Mutating a nanobody against human protocadherin gamma-A1

Target, a cadherin domain of protocadherin gamma-A1: TQAQYHINVPENVPLGTQLLMVNATDPDEGANGEVTYSFHNVDHRVAQIFRLDSYTGEISNKEPLDFEEYKMYSMEVQAQDGAGLMAKVKVLIKVLDVNDNAPEV

Starting nanobody, numbered sequentially rather than by an antibody scheme: QVQLVESGGGLVQPGGSLRLSCAASGSSSSVYSEGWYRQAPGEQRESVASMFNGKRIRYADSVKGRFTISRDNAKNTVALQMNSLKPEDTAVYYCHAIIREDGIYDFYWGQGTQVTVSS

Predicted complex (target, then binder):
Amino acid sequence: TQAQYHINVPENVPLGTQLLMVNATDPDEGANGEVTYSFHNVDHRVAQIFRLDSYTGEISNKEPLDFEEYKMYSMEVQAQDGAGLMAKVKVLIKVLDVNDNAPEV
Amino acid sequence: QVQLVESGGGLVQPGGSLRLSCAASGSSSSVYSEGWYRQAPGEQRESVASMFNGKRIRYADSVKGRFTISRDNAKNTVALQMNSLKPEDTAVYYCHAIIREDGIYDFYWGQGTQVTVSS
């Protein structure tokens, strides 16, 4: 299954917030359902901010999100099964600015 | 717009039980993820229990066998039954949900409810 994830996340989420559990496997390939997840071609800053659990595909933040630094994070997650087959999932994390204190609404 | 409201927190003696409930208001037609997190003062947030896409339930090792997450679809609530409570379970407990609508996932967050386990 070709999956693409787009999630809107407030910048003030606490550290360790579980954002997504990525699934890059094809259900029709059920005999090789166990996979290992890893980041593919991600920039060093993305790898510092986000944790990816290689067994579950869970993505969480290990550093604060900062709307002023990045308004959106883009990354690819790769899944490899025991037979060596590879699948990729694109993940877009849009950071929402929660400091909307403008009085002129 | 979706709002999450927790209830059921409080003070309990070690060995006791509490049941937390999280009610959602607004649209919830495509719930992707729901669960409970906790944070003790001075500590990092810890996932307690989560349920992804209705199929995968996970518990933290520290609560496995003592806590149970469940969902009441008719009331659109998710609950956390906490048995055999210990002082180290003392924390603010937050419910959360991720809802998918039109191909986009949105994060929703409760304000938290205090659970205190004290001898």

All structures and outcomes here are computed predictions, untested by experiment.

1. The first mutant of the starting nanobody combines S50→T and F52→T in CDR2 with Y105→T in CDR3. S50 grazes target Q18, and F52 rests on target L20 and M21. Y105 lies against target Y5 and I7, its backbone hydrogen-bonded to those of H6 and N8. Predicted affinity decreases sharply, so the starting design remains the baseline. No reliable pose emerges, perhaps because threonines cannot cover the hydrophobic surface under the two rings.

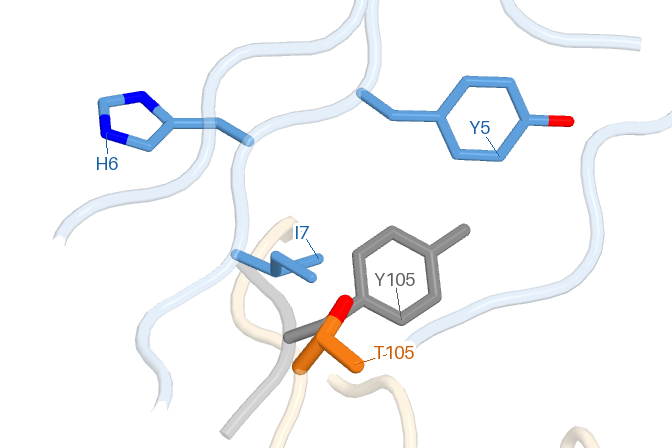
Y105→T beside target Y5, H6 and I7, with the old side chain gray, the new one orange and the target blue. In every panel, a dashed line is a polar contact in that particular model; a bond that most other predictions lack is treated as absent in the text.

2. S50→F, F52→S and R56→K all alter CDR2, where S50 skims target Q18, F52 covers L20 and M21, and R56 leans on M21. The mutant ranks worse and is dropped. Its placement is uncertain, but a ring at position 50 may be no substitute for one at 52.

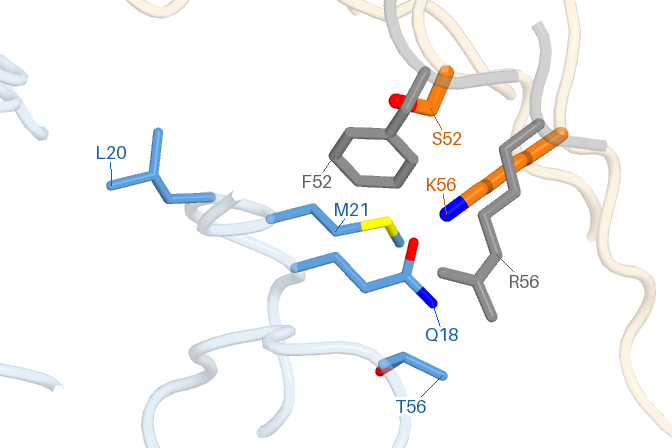
F52→S and R56→K with target Q18, L20, M21 and T56.

3. R56→H changes the CDR2 residue against target M21, and D106→N changes the CDR3 residue hydrogen-bonded to target N8. Predicted affinity increases, and both mutations enter the baseline. H56 and N106 keep the same partners, so contacts alone do not explain the gain. Possibly these uncharged target residues prefer neutral neighbors, which cost less to strip of water.

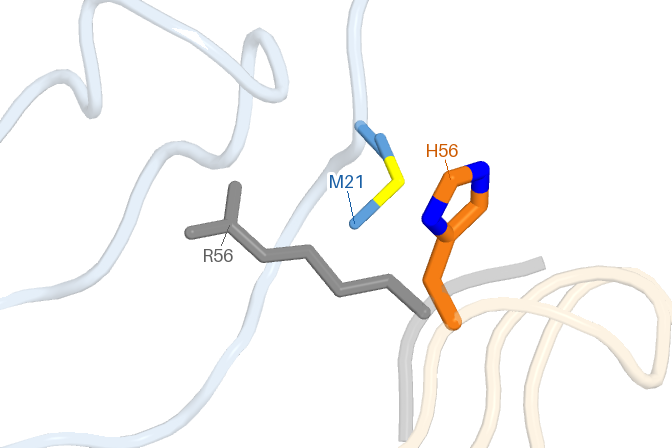
R56→H at target M21, with the old binder laid onto the new pose.

4. S29→F in CDR1, G54→E in CDR2 and R100→L in CDR3 replace residues with no lasting target contact. The mutant ranks about the same, and the baseline stands. Binder Y105 picks up target L20, but the new side chains remain unengaged, which may be why little changes.

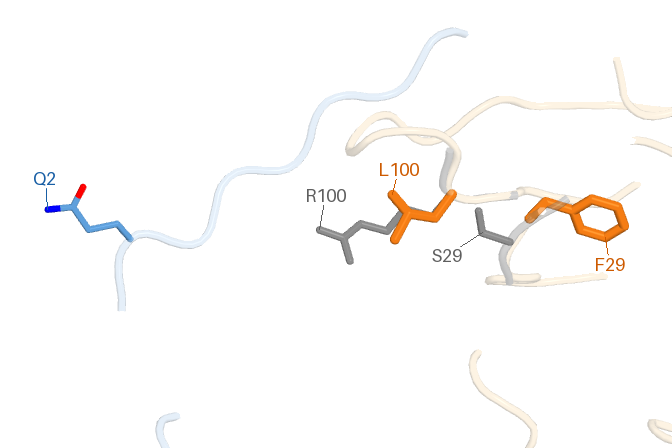
R100→L and S29→F, shown with target Q2.

5. I104→L, Y105→K and F107→I alter CDR3. I104 touches target H6, Y105 runs along the target strand from Y5 to N8, and F107 sits against target P10, V13 and T17. This is a far poorer predicted binder and is discarded. It has no dependable pose; losing two rings and bringing a charge near target I7 plausibly disrupts hydrophobic packing.

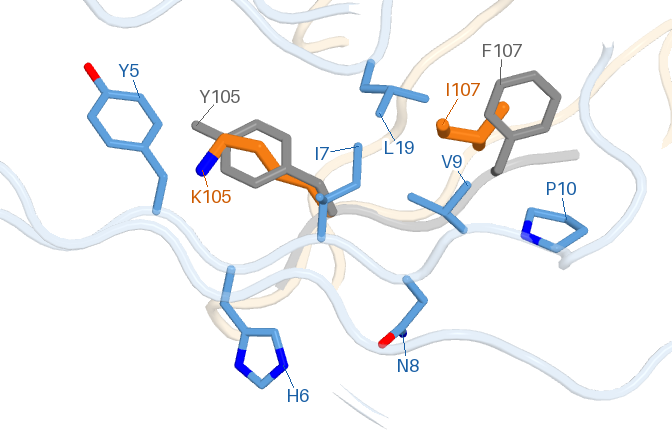
Y105→K and F107→I with target Y5 through P10 and L19.

6. S33→K and E34→S in CDR1 accompany G54→E in CDR2, all at positions without a stable target partner. The combination is predicted to boost binding and becomes the baseline. K33 lies against target Q18 and hydrogen-bonds to its backbone. Binder Y105 gains target L20 and binder F107 gains I7 and V9, while binder F52 loses L19. Lysine's reach probably helps, though its share cannot be separated from those of the other mutations.

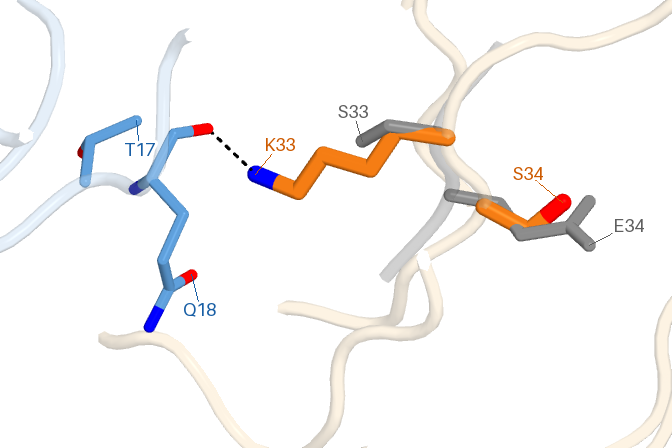
S33→K and E34→S with target T17 and Q18.

7. In CDR3, I98→V shortens a residue touching target I7, and F107→Y adds a hydroxyl to the ring nestled among target I7, V9, P10, V13, T17 and L19. Predicted affinity decreases, and neither is kept. V98 hardly reaches I7, and Y107 retains only P10 and V13. Binder Y105 loses target L20, although binder H56 gains T56. This largely nonpolar patch seems to prefer full hydrocarbon packing.

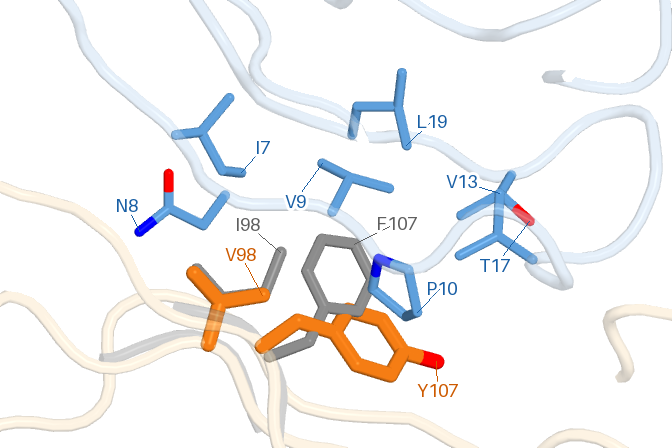
F107→Y and I98→V among target residues including I7, P10, V13 and L19.

8. Next come K33→L, H56→W and R58→L. K33 bonds to the backbone of target Q18 and H56 touches M21, while R58, in CDR2, lies against Q18 and forms a salt bridge with target E58. The mutant ranks far worse and is set aside. W56 still meets M21, but both leucines make only glancing contact, and binder Y105 loses target L20. A likely cause is that leucine can supply neither the hydrogen bond nor the salt bridge.

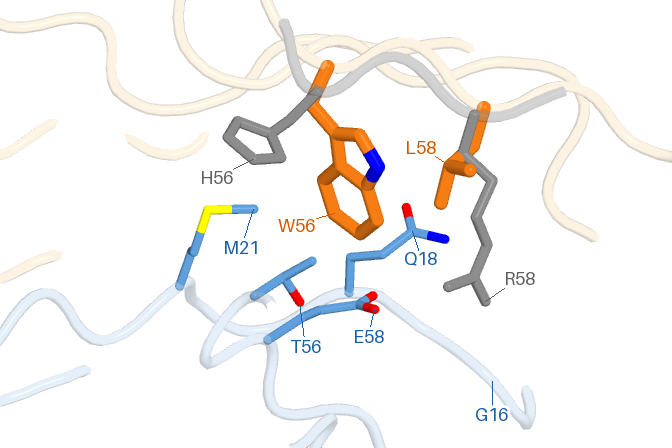
H56→W and R58→L with target G16, Q18, M21, T56 and E58.

9. F52→Y, I104→F and Y105→P change three packing residues. F52 covers target Q18, L20 and M21, I104 touches H6, and Y105 pairs with the target strand at H6 and N8. Predicted affinity falls steeply, leaving the baseline in place. No convincing pose is found. Proline is a natural suspect, as it lacks both an aromatic ring and the backbone NH used in strand pairing, but the other mutations may contribute.

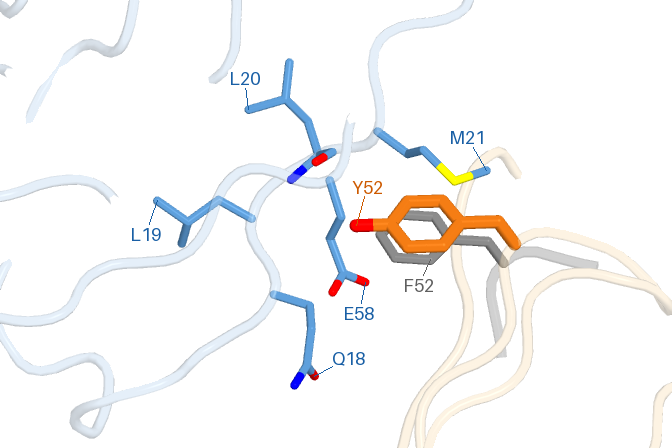
F52→Y with target Q18 through M21 and E58.

10. Y32→L, in CDR1, replaces a tyrosine that rests on target L20 and hydrogen-bonds to the backbone of M21. Y105→T and F107→Y alter the CDR3 rings flanking target I7. Together they are predicted to diminish binding greatly, and none is retained. The nanobody cannot be placed reliably, perhaps because three aromatic anchors are disturbed at once.

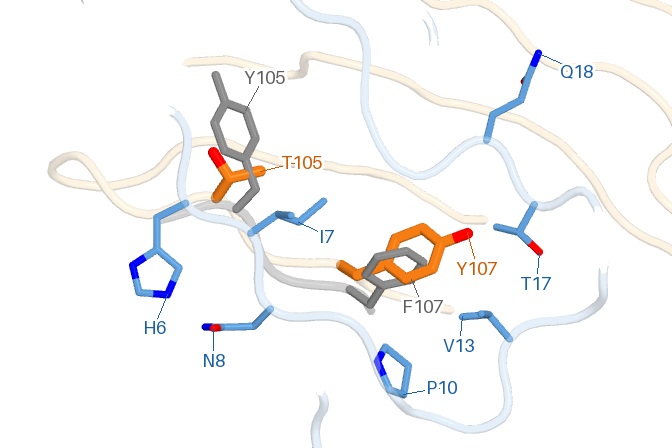
F107→Y and Y105→T with target residues including H6, I7, P10 and V13.

11. This mutant carries F52→Q, R58→N and N106→Q. F52 spans target Q18, L20 and M21, R58 pairs with target E58, and N106 bonds to target N8. It is a much poorer predicted binder, so the baseline holds. Q106 preserves the bond, but Q52 and N58 only brush the target. Binder K33 trades its Q18 hydrogen bond for a salt bridge with E58, and binder F107 loses target I7. The substitute bridge apparently cannot make up for the missing ring and arginine.

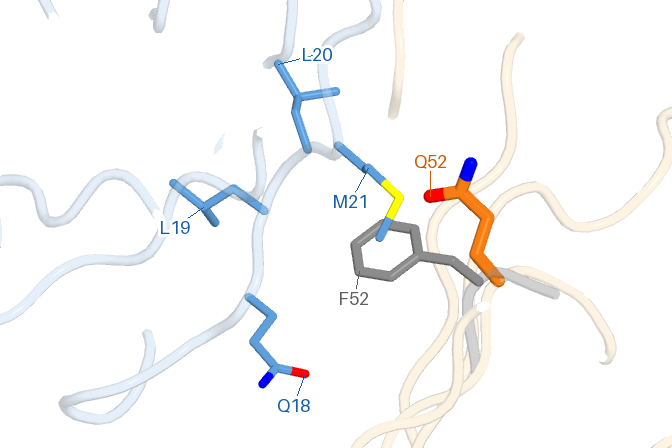
F52→Q beside target Q18, L19, L20 and M21.

12. Y32→R replaces the tyrosine on target L20 and M21, H56→R restores the original residue beside M21, and G103→E adds a CDR3 side chain where glycine grazes target H6. The mutant ranks far worse and is dropped. R32 holds no lasting contact, whereas R56 touches target M21 and T56, and E103 stays peripheral. Losing the tyrosine's packing and hydrogen bond seems the likeliest cause, though the reversion may also matter.

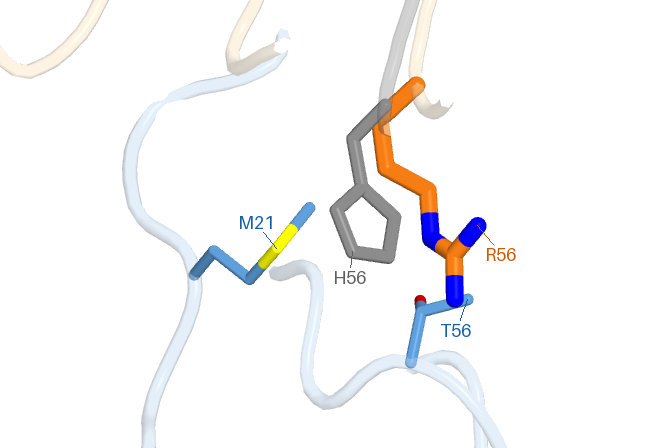
H56→R with target M21 and T56.

13. K33→S reverts the lysine bonded to target Q18, and F107→Y modifies the ring in the patch around target V9 and P10. Predicted affinity decreases, and the baseline is unchanged. S33 has no stable partner. Y107 gains a backbone hydrogen bond with target N8 but loses I7, V9 and L19, as in mutant 7. The hydroxyl may be hard to bury there, and serine is probably too short to reach Q18.

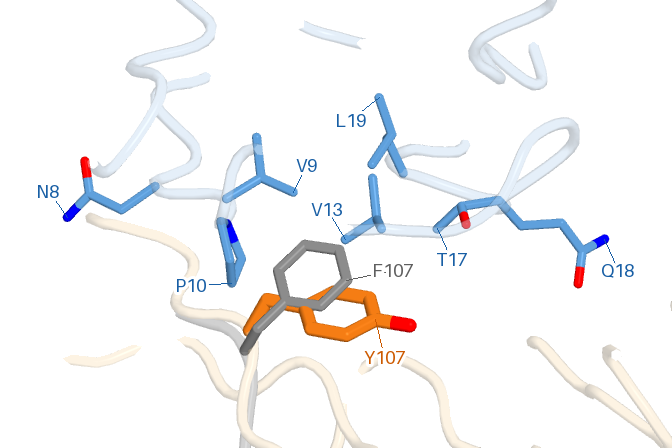
F107→Y among target residues including N8, V9, P10 and L19.

14. S29→F and V31→I in CDR1 join R100→L in CDR3; none of the old residues consistently touches the target. This is a better predicted binder and becomes the baseline. The new residues also stay unengaged, but framework W109 now meets target P10 and P103. The effect may be indirect, through loop shape. Mutant 4 shares two of these mutations without a gain, which hints at V31→I, but the differing baselines prevent firm credit.

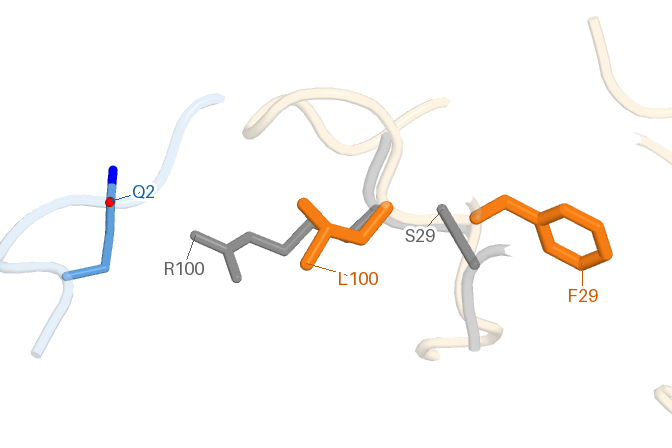
R100→L and S29→F, shown with target Q2.

15. H56→Y enlarges the residue on target M21, while Y105→I replaces the ring against target Y5, I7 and L20. Predicted affinity decreases markedly, and neither is carried forward. Y56 touches target M21 and T56. I105 keeps the backbone bonds to H6 and N8 but packs only against I7, while binder Y32 picks up target Y5. This suggests that strand pairing needs the support of a broad ring at 105.

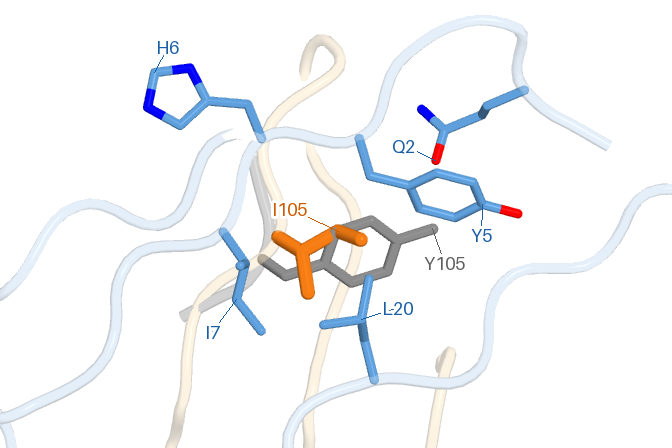
Y105→I with target Q2, Y5, H6, I7 and L20.

16. N53→D and K55→H in CDR2, with D102→R in CDR3, change charges at positions lacking persistent target contact. Predicted affinity is essentially unchanged, so the baseline stays. The new residues find no partners, probably because they face solvent. Binder W109 loses target P10 and P103, suggesting that those contacts are not decisive.

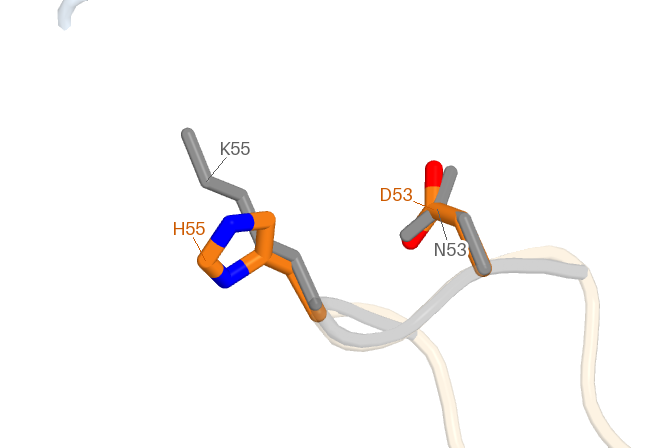
N53→D and K55→H, with no target residue near enough to draw.

17. Y32→F removes the hydroxyl from the tyrosine bonded to the backbone of target M21. H56→L changes another neighbor of M21, and I98→Y enlarges the residue on target I7 and L19. The mutant ranks far worse and is rejected. With no trustworthy pose, a lost hydrogen bond and crowding at position 98 are only plausible explanations.

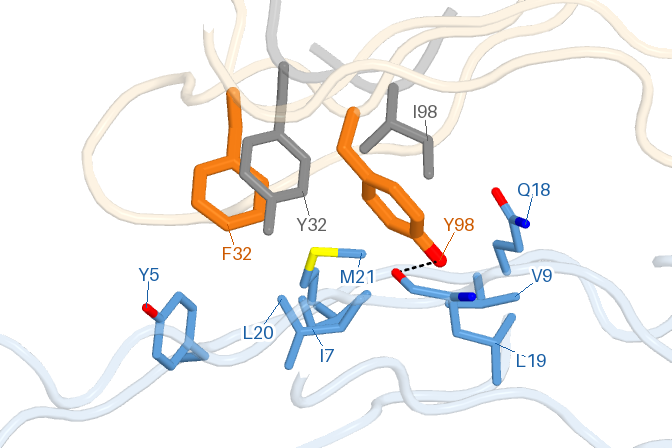
I98→Y and Y32→F with target residues including I7, L19, L20 and M21.

The best design is mutant 14, which ranks far better than the start and has a confidently predicted interface. It carries S29→F, V31→I, S33→K, E34→S, G54→E, R56→H, R100→L and D106→N.

Final sequence: QVQLVESGGGLVQPGGSLRLSCAASGSSFSIYKSGWYRQAPGEQRESVASMFNEKHIRYADSVKGRFTISRDNAKNTVALQMNSLKPEDTAVYYCHAIILEDGIYNFYWGQGTQVTVSS

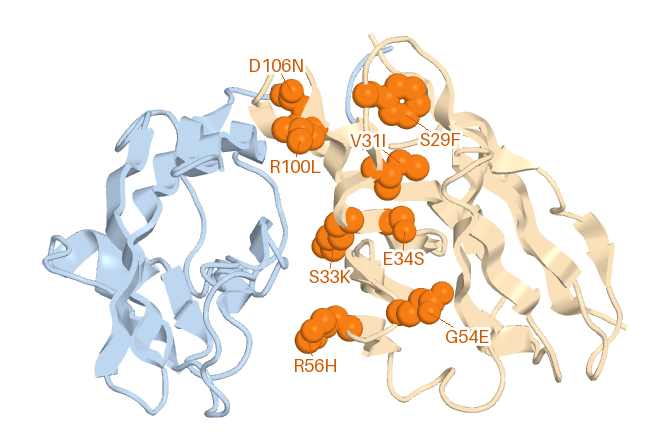
The final complex, with the target pale blue, the binder pale orange and side chains that differ from the start as orange spheres.

Against this target, the predictions favor four aromatic anchors on the binder. Y105 covers target Y5, I7 and L20 while pairing its backbone with H6 and N8, and F107 fills the nonpolar patch around V9, P10 and L19. F52 covers target L20 and M21, and Y32 combines packing on L20 with a hydrogen bond to M21. Beside these rings, a medium aliphatic residue, I98, fits against target I7 and L19.

At the polar edge, the predictions favor long, positive side chains: K33 for the backbone of target Q18 and R58 for target E58. They also favor H56 and N106, as a pair, against target M21 and N8. They disfavor nonaromatic replacements for the anchors, a hydroxyl at 107, proline in the paired strand, resizing I98, and shorter, uncharged residues at 33 and 58. Because every mutant combines mutations, each single-position preference remains an inference.